Engineer: The target is a CSD domain-containing protein: MIKGTCKWFNATKGYGFIAVEGEDDVFVHISEVQKCGITLEEGAVVTFEKQVGNNGKQSACNLALAE

The starting nanobody, numbered sequentially along its chain, is: EVQLVESGGGVVQPGGSLRLSCAASGFALEDYNMYWYRQAAGIERELIASITASGSVFYVKSVKGRFTISRDNSENTMYLQMNSLRAEDTGLYYCAKIEIKESSSGRRSSYAIIYWGQGTLVTVSS

The two are predicted to dock like this:
């Protein structure tokens, strides 16, 4: 389980990135945001897991807001 | 060379159906998240449906239950089946592919490059 901060998310485009301290940004697809029923905005602190996705690049799954 | 070619648009009456196709070349469609966007006059392109590389699907509320996204990996083609069409569905429909890149000047920064097709026009009018 990884903790990160939403760098940006654009619901009109359907994706965004999560910043992780000491690591590359992690891609997040709108389907993961919809599954957990949250609104993902810049600065939101989240927990998630990595999965292999777009062209073998890692992306977020099991997304949740961290308070 | 990455190419995306939309087809299947046209004029249809309210309540009608159309099937859009997105023929891809230069990459294997099954390896990528693929997207359908719609652009009505005077607004920016907006996502309406997406299918992930793993096969998960997403629809915006206004089309959920009426549109079905699918793909045929053997034909390297994505589809959008549009049923129960309404006047507000009128617009230019684009398919898109997203490439994720890391900045060469910063190893902790990633960005996306969007590849678009030319669009196919859907007009829903009586």
């Amino acid at each position: 389980m990884i903790k990160g901060t939403c760098k940006w998310f654009n619901a009109t485009k359907g994706y965004g990135f999560i910043a992780v301290e000491g690591e590359d940004d992690v891609f997040v697809h709108i389907s993961e945001v919809q599954k957990c029923g949250i609104t993902l905005e810049e600065g939101a602190v989240v927990t998630f897991e990595k999965q292999v996705g777009n062209n073998g690049k890692q992306s977020a799954c099991n997304l949740a807001l961290a308070e | 060379e990455v190419q995306l070619v939309e087809s299947g648009g046209g004029v249809v009456q309210p309540g009608g159906s159309l099937r859009l196709s997105c023929a891809a070349s230069g990459f294997a469609l099954e390896d990528y998240n693929m997207y359908w966007y719609r652009q009505a006059a005077g607004i920016e392109r907006e996502l309406i449906a997406s299918i992930t590389a793993s096969g998960s699907v997403f629809y915006v509320k206004s089309v959920k239950g009426r549109f079905t996204i699918s793909r045929d990996n053997s034909e390297n083609t994505m589809y959008l089946q549009m049923n129960s069409l309404r006047a507000e569905d009128t617009g230019l429909y684009y398919c898109a592919k997203i490439e994720i890149k890391e900045s060469s000047s910063g190893r902790r920064s990633s960005y996306a490059i969007i590849y678009w097709g030319q669009g196919t026009l859907v007009t829903v009018s009586s």

Analyst: All the structures and outcomes here are computed predictions, not laboratory measurements.

Engineer: Could F58→Q/I100→R strengthen the binder's hold on the target?

Analyst: No, predicted binding falls far below that of the starting design, our baseline. Binder F58 in CDR2 rests against target I30 and Q34, while I100 in CDR3 nestles among target F17, F27, N54 and K57. The variant cannot be placed reliably. Making both hydrophobic side chains polar plausibly spoils that packing, but their effects cannot be separated.

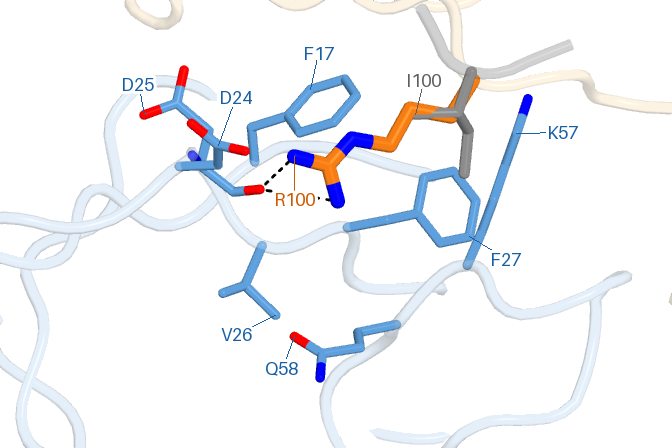
Binder I100→R is shown near target F17, F27 and K57, with the old side chain gray, the new one orange and target residues blue. Here and below, any dashes link polar atoms that lie close in one sampled model; a bond that most other predictions lack is treated as absent in the text.

Engineer: Which binds more strongly, S110→T or the baseline?

Analyst: The baseline is predicted to. In CDR3, serine touches target F17 and hydrogen-bonds to target D25 through both its backbone and its hydroxyl. Threonine loses the hydroxyl bond. Binder N33 and T52 also lose contact with target H29 as binder F58 gains it, so the cause may not be local.

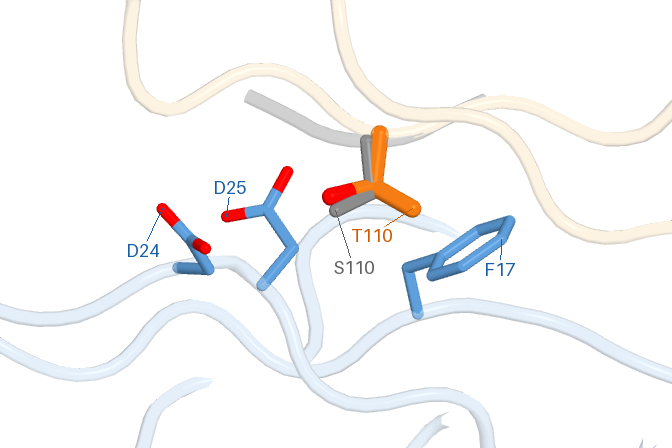
Binder S110→T is shown with target F17, D24 and D25.

Engineer: How would binding shift with S110→I?

Analyst: It is not expected to shift. Isoleucine gives up both hydrogen bonds but lies against target F17 and D25. Elsewhere, binder S56 bonds to target K35 and binder R108 reaches target D24, while binder I100 leaves target F17. The new contacts may offset the lost ones.

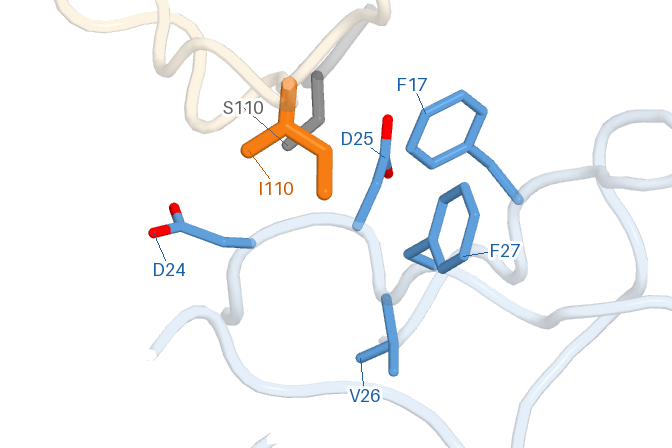
Binder S110→I appears beside target F17, D25 and F27.

Engineer: F58→A/R108→K and the baseline bind about equally. True or false?

Analyst: False; the variant is predicted to bind worse. Alanine no longer reaches I30 and Q34 on the target's helix. In CDR3, lysine trades arginine's contacts with target G22 and E23 for a backbone bond to target D25. Binder L47 picks up target I30, and binder N33 loses target H29. The missing aromatic ring is a plausible cause, though it is not isolated.

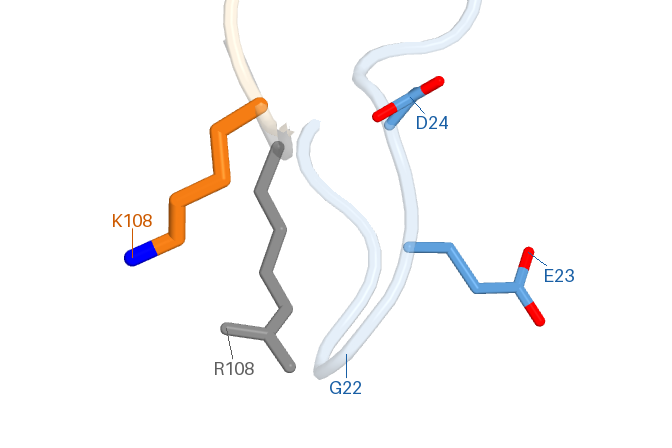
Binder R108→K is shown with target G22, E23 and D24.

Engineer: True or false: Y35→M/A112→F would cost some binding.

Analyst: True, and the predicted loss is large. Binder Y35 in CDR1 leans on target H29, and A112 in CDR3 sits against target Y15 and F17. Phenylalanine might crowd those rings, or methionine might replace tyrosine poorly, but the variant has no dependable modelled arrangement to settle it.

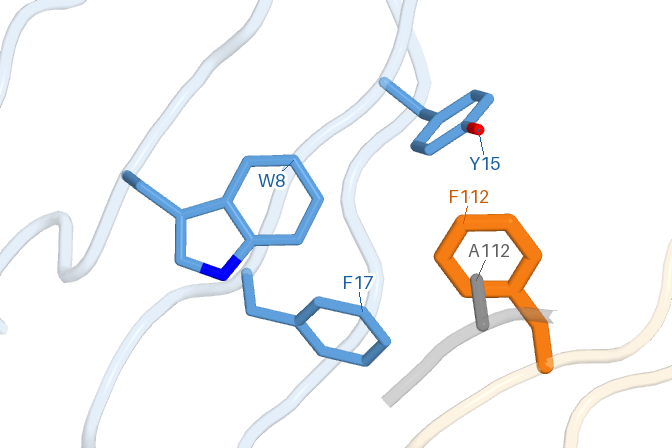
Binder A112→F appears with target W8, Y15 and F17.

Engineer: In short, what is the expected effect of Y59→N?

Analyst: Essentially none is expected. This CDR2 tyrosine only grazes target Q34, and asparagine makes no lasting contact, so there seems little to lose.

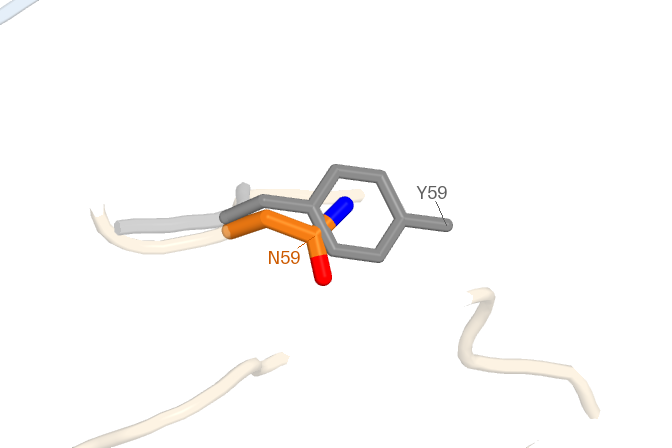
Binder Y59→N is shown with no target residue near enough to draw.

Engineer: Could Y35→Q boost binding?

Analyst: No, predicted binding stays level. Glutamine replaces the ring's packing against target H29 with hydrogen bonds to that histidine and the backbone of target K13. Binder R108 also meets target D24. Polar bonds apparently substitute for the ring without improving on it.

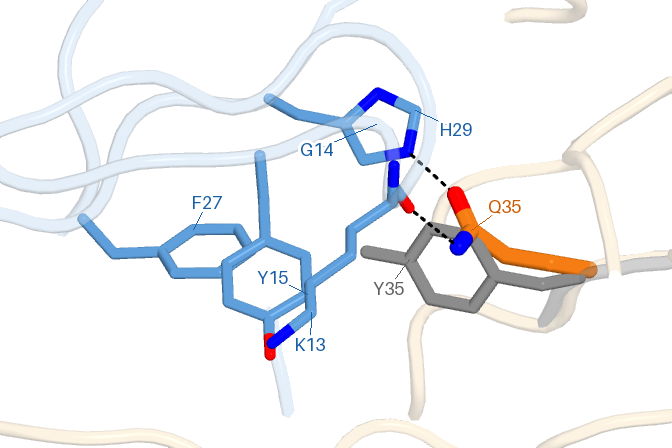
Binder Y35→Q is shown near target K13, Y15 and H29.

Engineer: How does S50→Y/Y111→E rank against the baseline?

Analyst: The baseline is predicted to bind more strongly. Binder S50 in CDR2 hydrogen-bonds to target H29, whereas Y111 in CDR3 only brushes target F17. The variant's placement is uncertain, so crowding at position 50 is just one possible explanation.

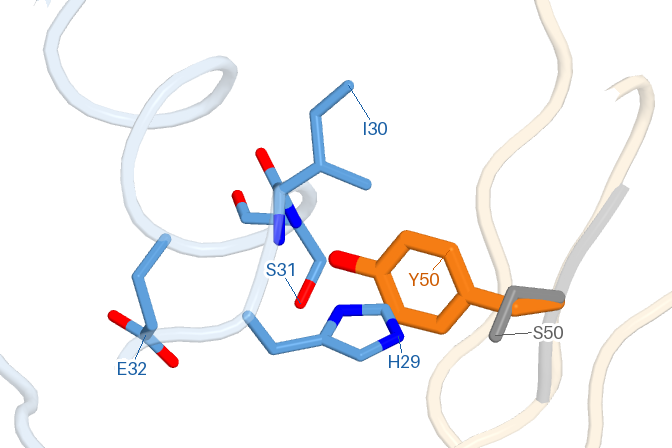
Binder S50→Y, laid onto the earlier design's pose, is shown with target H29, I30, S31 and E32.

Engineer: What happens to binding with Y35→F/A112→I?

Analyst: It is predicted to hold steady. Phenylalanine keeps target H29 and adds target Y15, while isoleucine keeps target Y15 and F17 and adds target F27. This aromatic surface accommodates both hydrophobic side chains, yet the extra contact brings no evident gain.

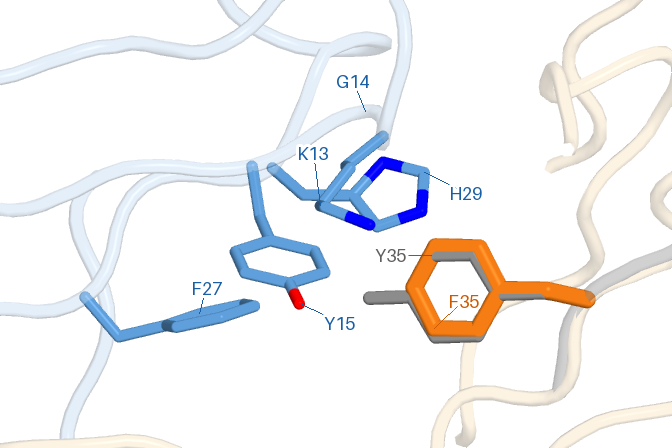
Binder Y35→F appears beside target Y15, F27 and H29.

Engineer: Is it true that D31→T/I114→V binds about as well as the baseline?

Analyst: True, according to the prediction. Position 31 in CDR1 bonds to target N55 backbone to backbone, which threonine preserves. In CDR3, the shorter valine only skims target Y15 where isoleucine packs against it, suggesting that this packing contributes little.

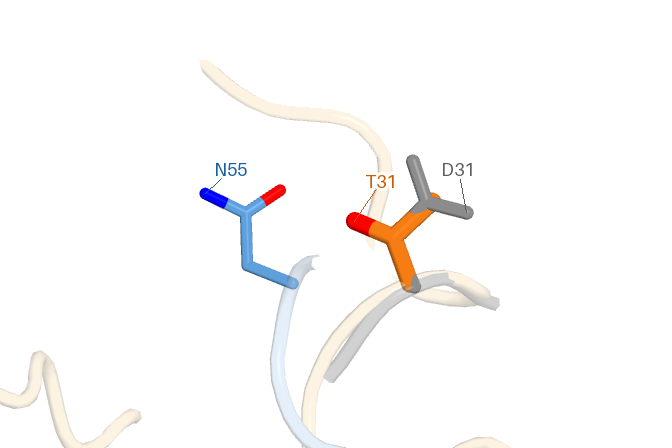
Binder D31→T is shown with target N55.

Engineer: Would R108→S cost the binder some binding?

Analyst: No, predicted binding is retained. Serine leaves target G22 and E23, instead touching target D24 and hydrogen-bonding to its backbone. Binder L47 gains target I30, while binder E102 loses its salt bridge to target K57. The acidic target loop seems to accept more than one arrangement.

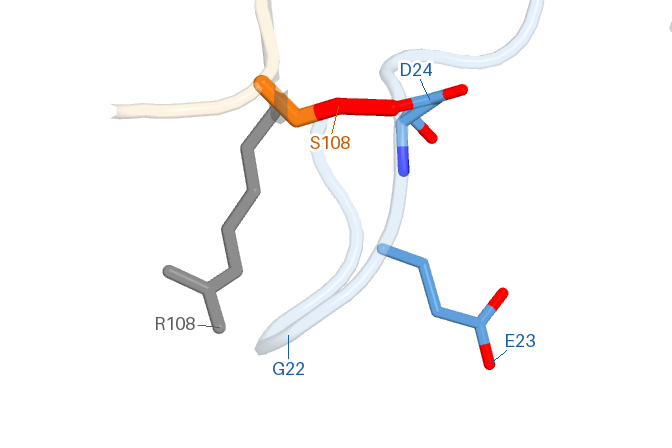
Binder R108→S appears with target G22, E23 and D24.

Engineer: What effect should we expect from D31→N?

Analyst: It is expected to enhance binding, and it joins the baseline. The backbone bond to target N55 is unchanged, so the contacts do not explain the gain. Removing a negative charge is an incomplete answer, since the variant with neutral threonine here stays level.

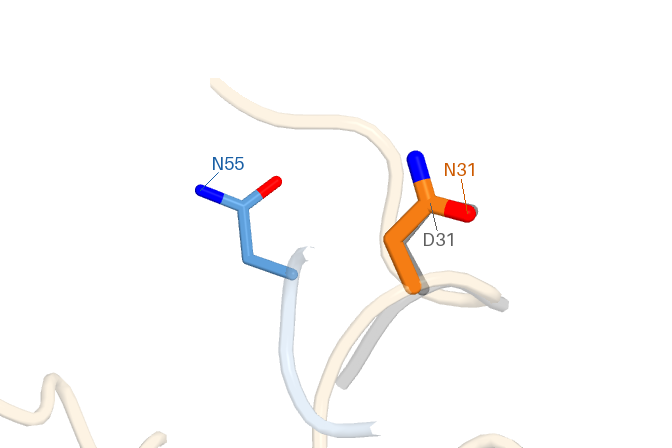
Binder D31→N is shown beside target N55.

Engineer: Could adding N33→D tighten binding?

Analyst: Yes, predicted binding improves, and the baseline now carries N31 and D33. Both side chains at this CDR1 position lie against target H29 and N54, with a backbone bond to the latter. Binder R108 loses a backbone bond to target D25. Aspartate might complement the histidine electrostatically, but the contacts themselves show no reason for the gain.

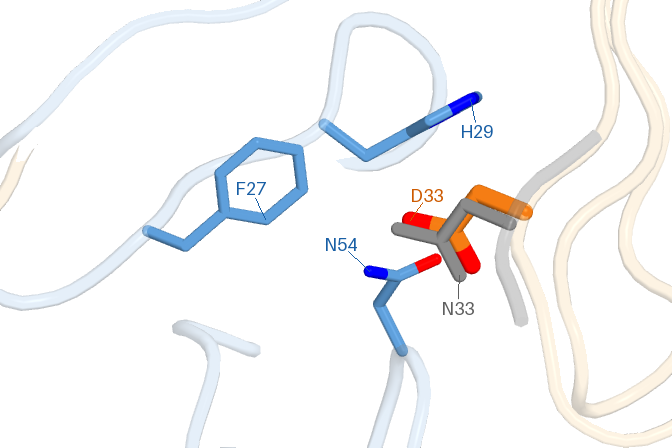
Binder N33→D is shown among target F27, H29 and N54.

Engineer: Between S110→N and this baseline, which is stronger?

Analyst: The baseline, in the prediction. Asparagine retains the contact with target F17 and both hydrogen bonds to target D25, and adds packing on that aspartate. Binder R108 even regains its backbone bond there. These contacts leave the loss unexplained.

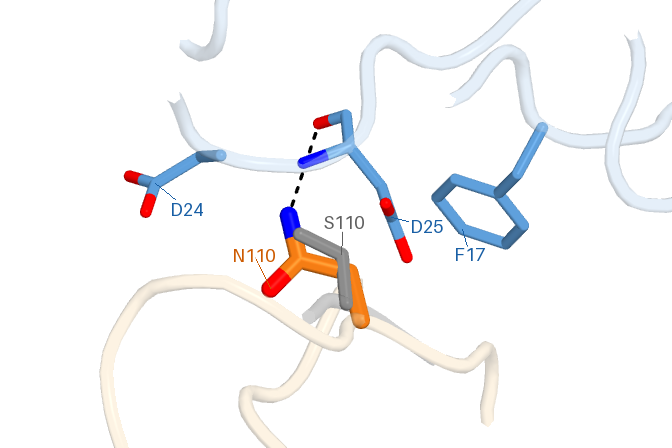
Binder S110→N appears with target F17, D24 and D25.

Engineer: How would binding respond to A112→V/I114→E?

Analyst: It is predicted to strengthen, and both mutations enter the baseline. Valine keeps alanine's contacts with target Y15 and F17. Where I114 now only grazes target Y15, glutamate hydrogen-bonds to it and forms a salt bridge with target K13. Binder R108 also gains contact with target D24 and a backbone bond to target D25. The charge pairing is an attractive explanation, but neither mutation is assessed alone.

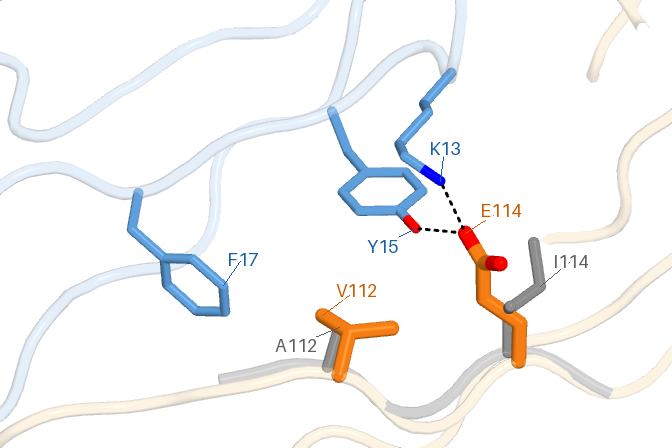
Binder A112→V/I114→E is shown with target K13, Y15 and F17.

Engineer: N31→G/S109→G and the baseline bind about equally. Does that claim hold?

Analyst: Yes, their computed binding is similar. G31 retains the backbone bond to target N55, which needs no side chain. In CDR3, G109 loses serine's hydrogen bond to target K7 and only brushes target K7 and D25. Binder R108 stops packing against target G22, E23 and D24, suggesting that this edge of the interface is forgiving.

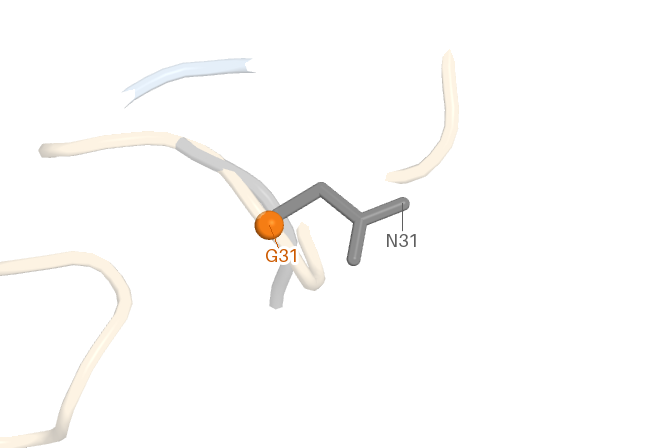
Binder N31→G is shown with no target residue close enough to include.

Engineer: True or false: S50→Y alone would sacrifice binding.

Analyst: True; predicted binding drops sharply. Tyrosine exchanges serine's hydrogen bond to target H29 for packing, and bonds to target S31 instead. Binder L47 and T52 lose contact with target I30 and H29 respectively, and binder E99 loses its hydrogen bond to target N55. The bulky ring probably pushes neighboring parts of the interface apart.

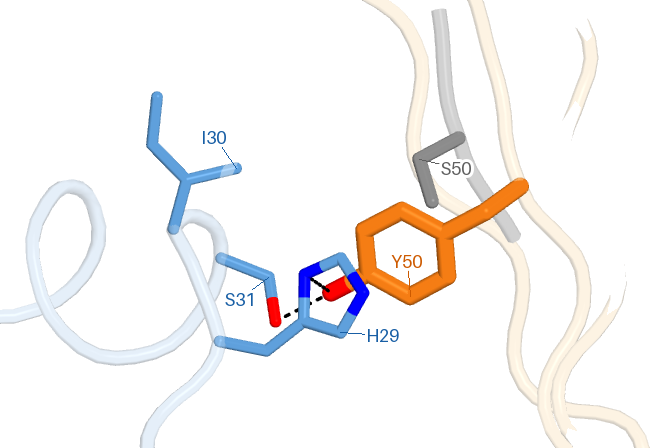
Binder S50→Y appears beside target H29, I30 and S31.

Engineer: Briefly, what is E102→P/S110→Y expected to do?

Analyst: It is expected to leave binding about the same. Proline removes the CDR3 salt bridge to target K57. Tyrosine keeps contact with target F17 and D25 and loses the backbone bond to the latter, but touches and hydrogen-bonds to target D24. Binder Y59 adds a backbone bond to target Q34. Gains and losses may cancel.

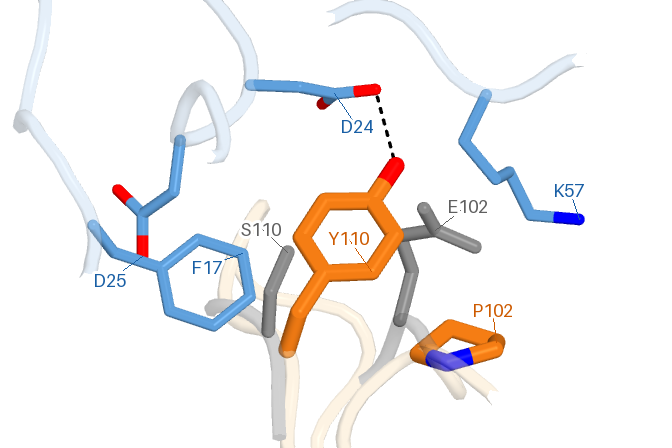
Binder E102→P/S110→Y is shown with target F17, D24, D25 and K57.

Engineer: Which design ranks best overall?

Analyst: The one carrying D31→N/N33→D/A112→V/I114→E, which has a confidently modelled interface and is predicted to bind far better than the start. Its sequence is: EVQLVESGGGVVQPGGSLRLSCAASGFALENYDMYWYRQAAGIERELIASITASGSVFYVKSVKGRFTISRDNSENTMYLQMNSLRAEDTGLYYCAKIEIKESSSGRRSSYVIEYWGQGTLVTVSS

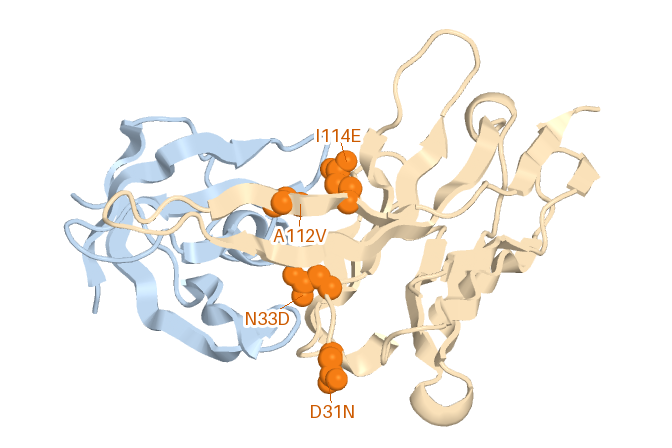
The whole final complex shows the target in pale blue, the binder in pale orange and the side chains that differ from the start as orange spheres.

Engineer: What does this target want from a binder?

Analyst: The predictions favor aliphatic side chains at binder I98, I100 and V112 over the target's aromatic face of Y15, F17 and F27, with binder F58 against the helix. Around that core, they favor small, polar S50 and acidic D33 beside target H29, and E114, introduced together with V112, reaching target K13 and Y15. Asparagine is preferred to aspartate at binder 31, although its contact is through the backbone. Framework Y37 and L47 hold the target's T12–K13 loop, while binder positions 35, 59 and 108 allow some variety.

The predictions disfavor tyrosine at binder 50 and threonine or asparagine at 110. With less certainty, because the mutations come in pairs, they also disfavor removing the ring at 58, arginine at 100, and methionine at 35 combined with phenylalanine at 112. Added contacts alone do not reliably improve predicted binding.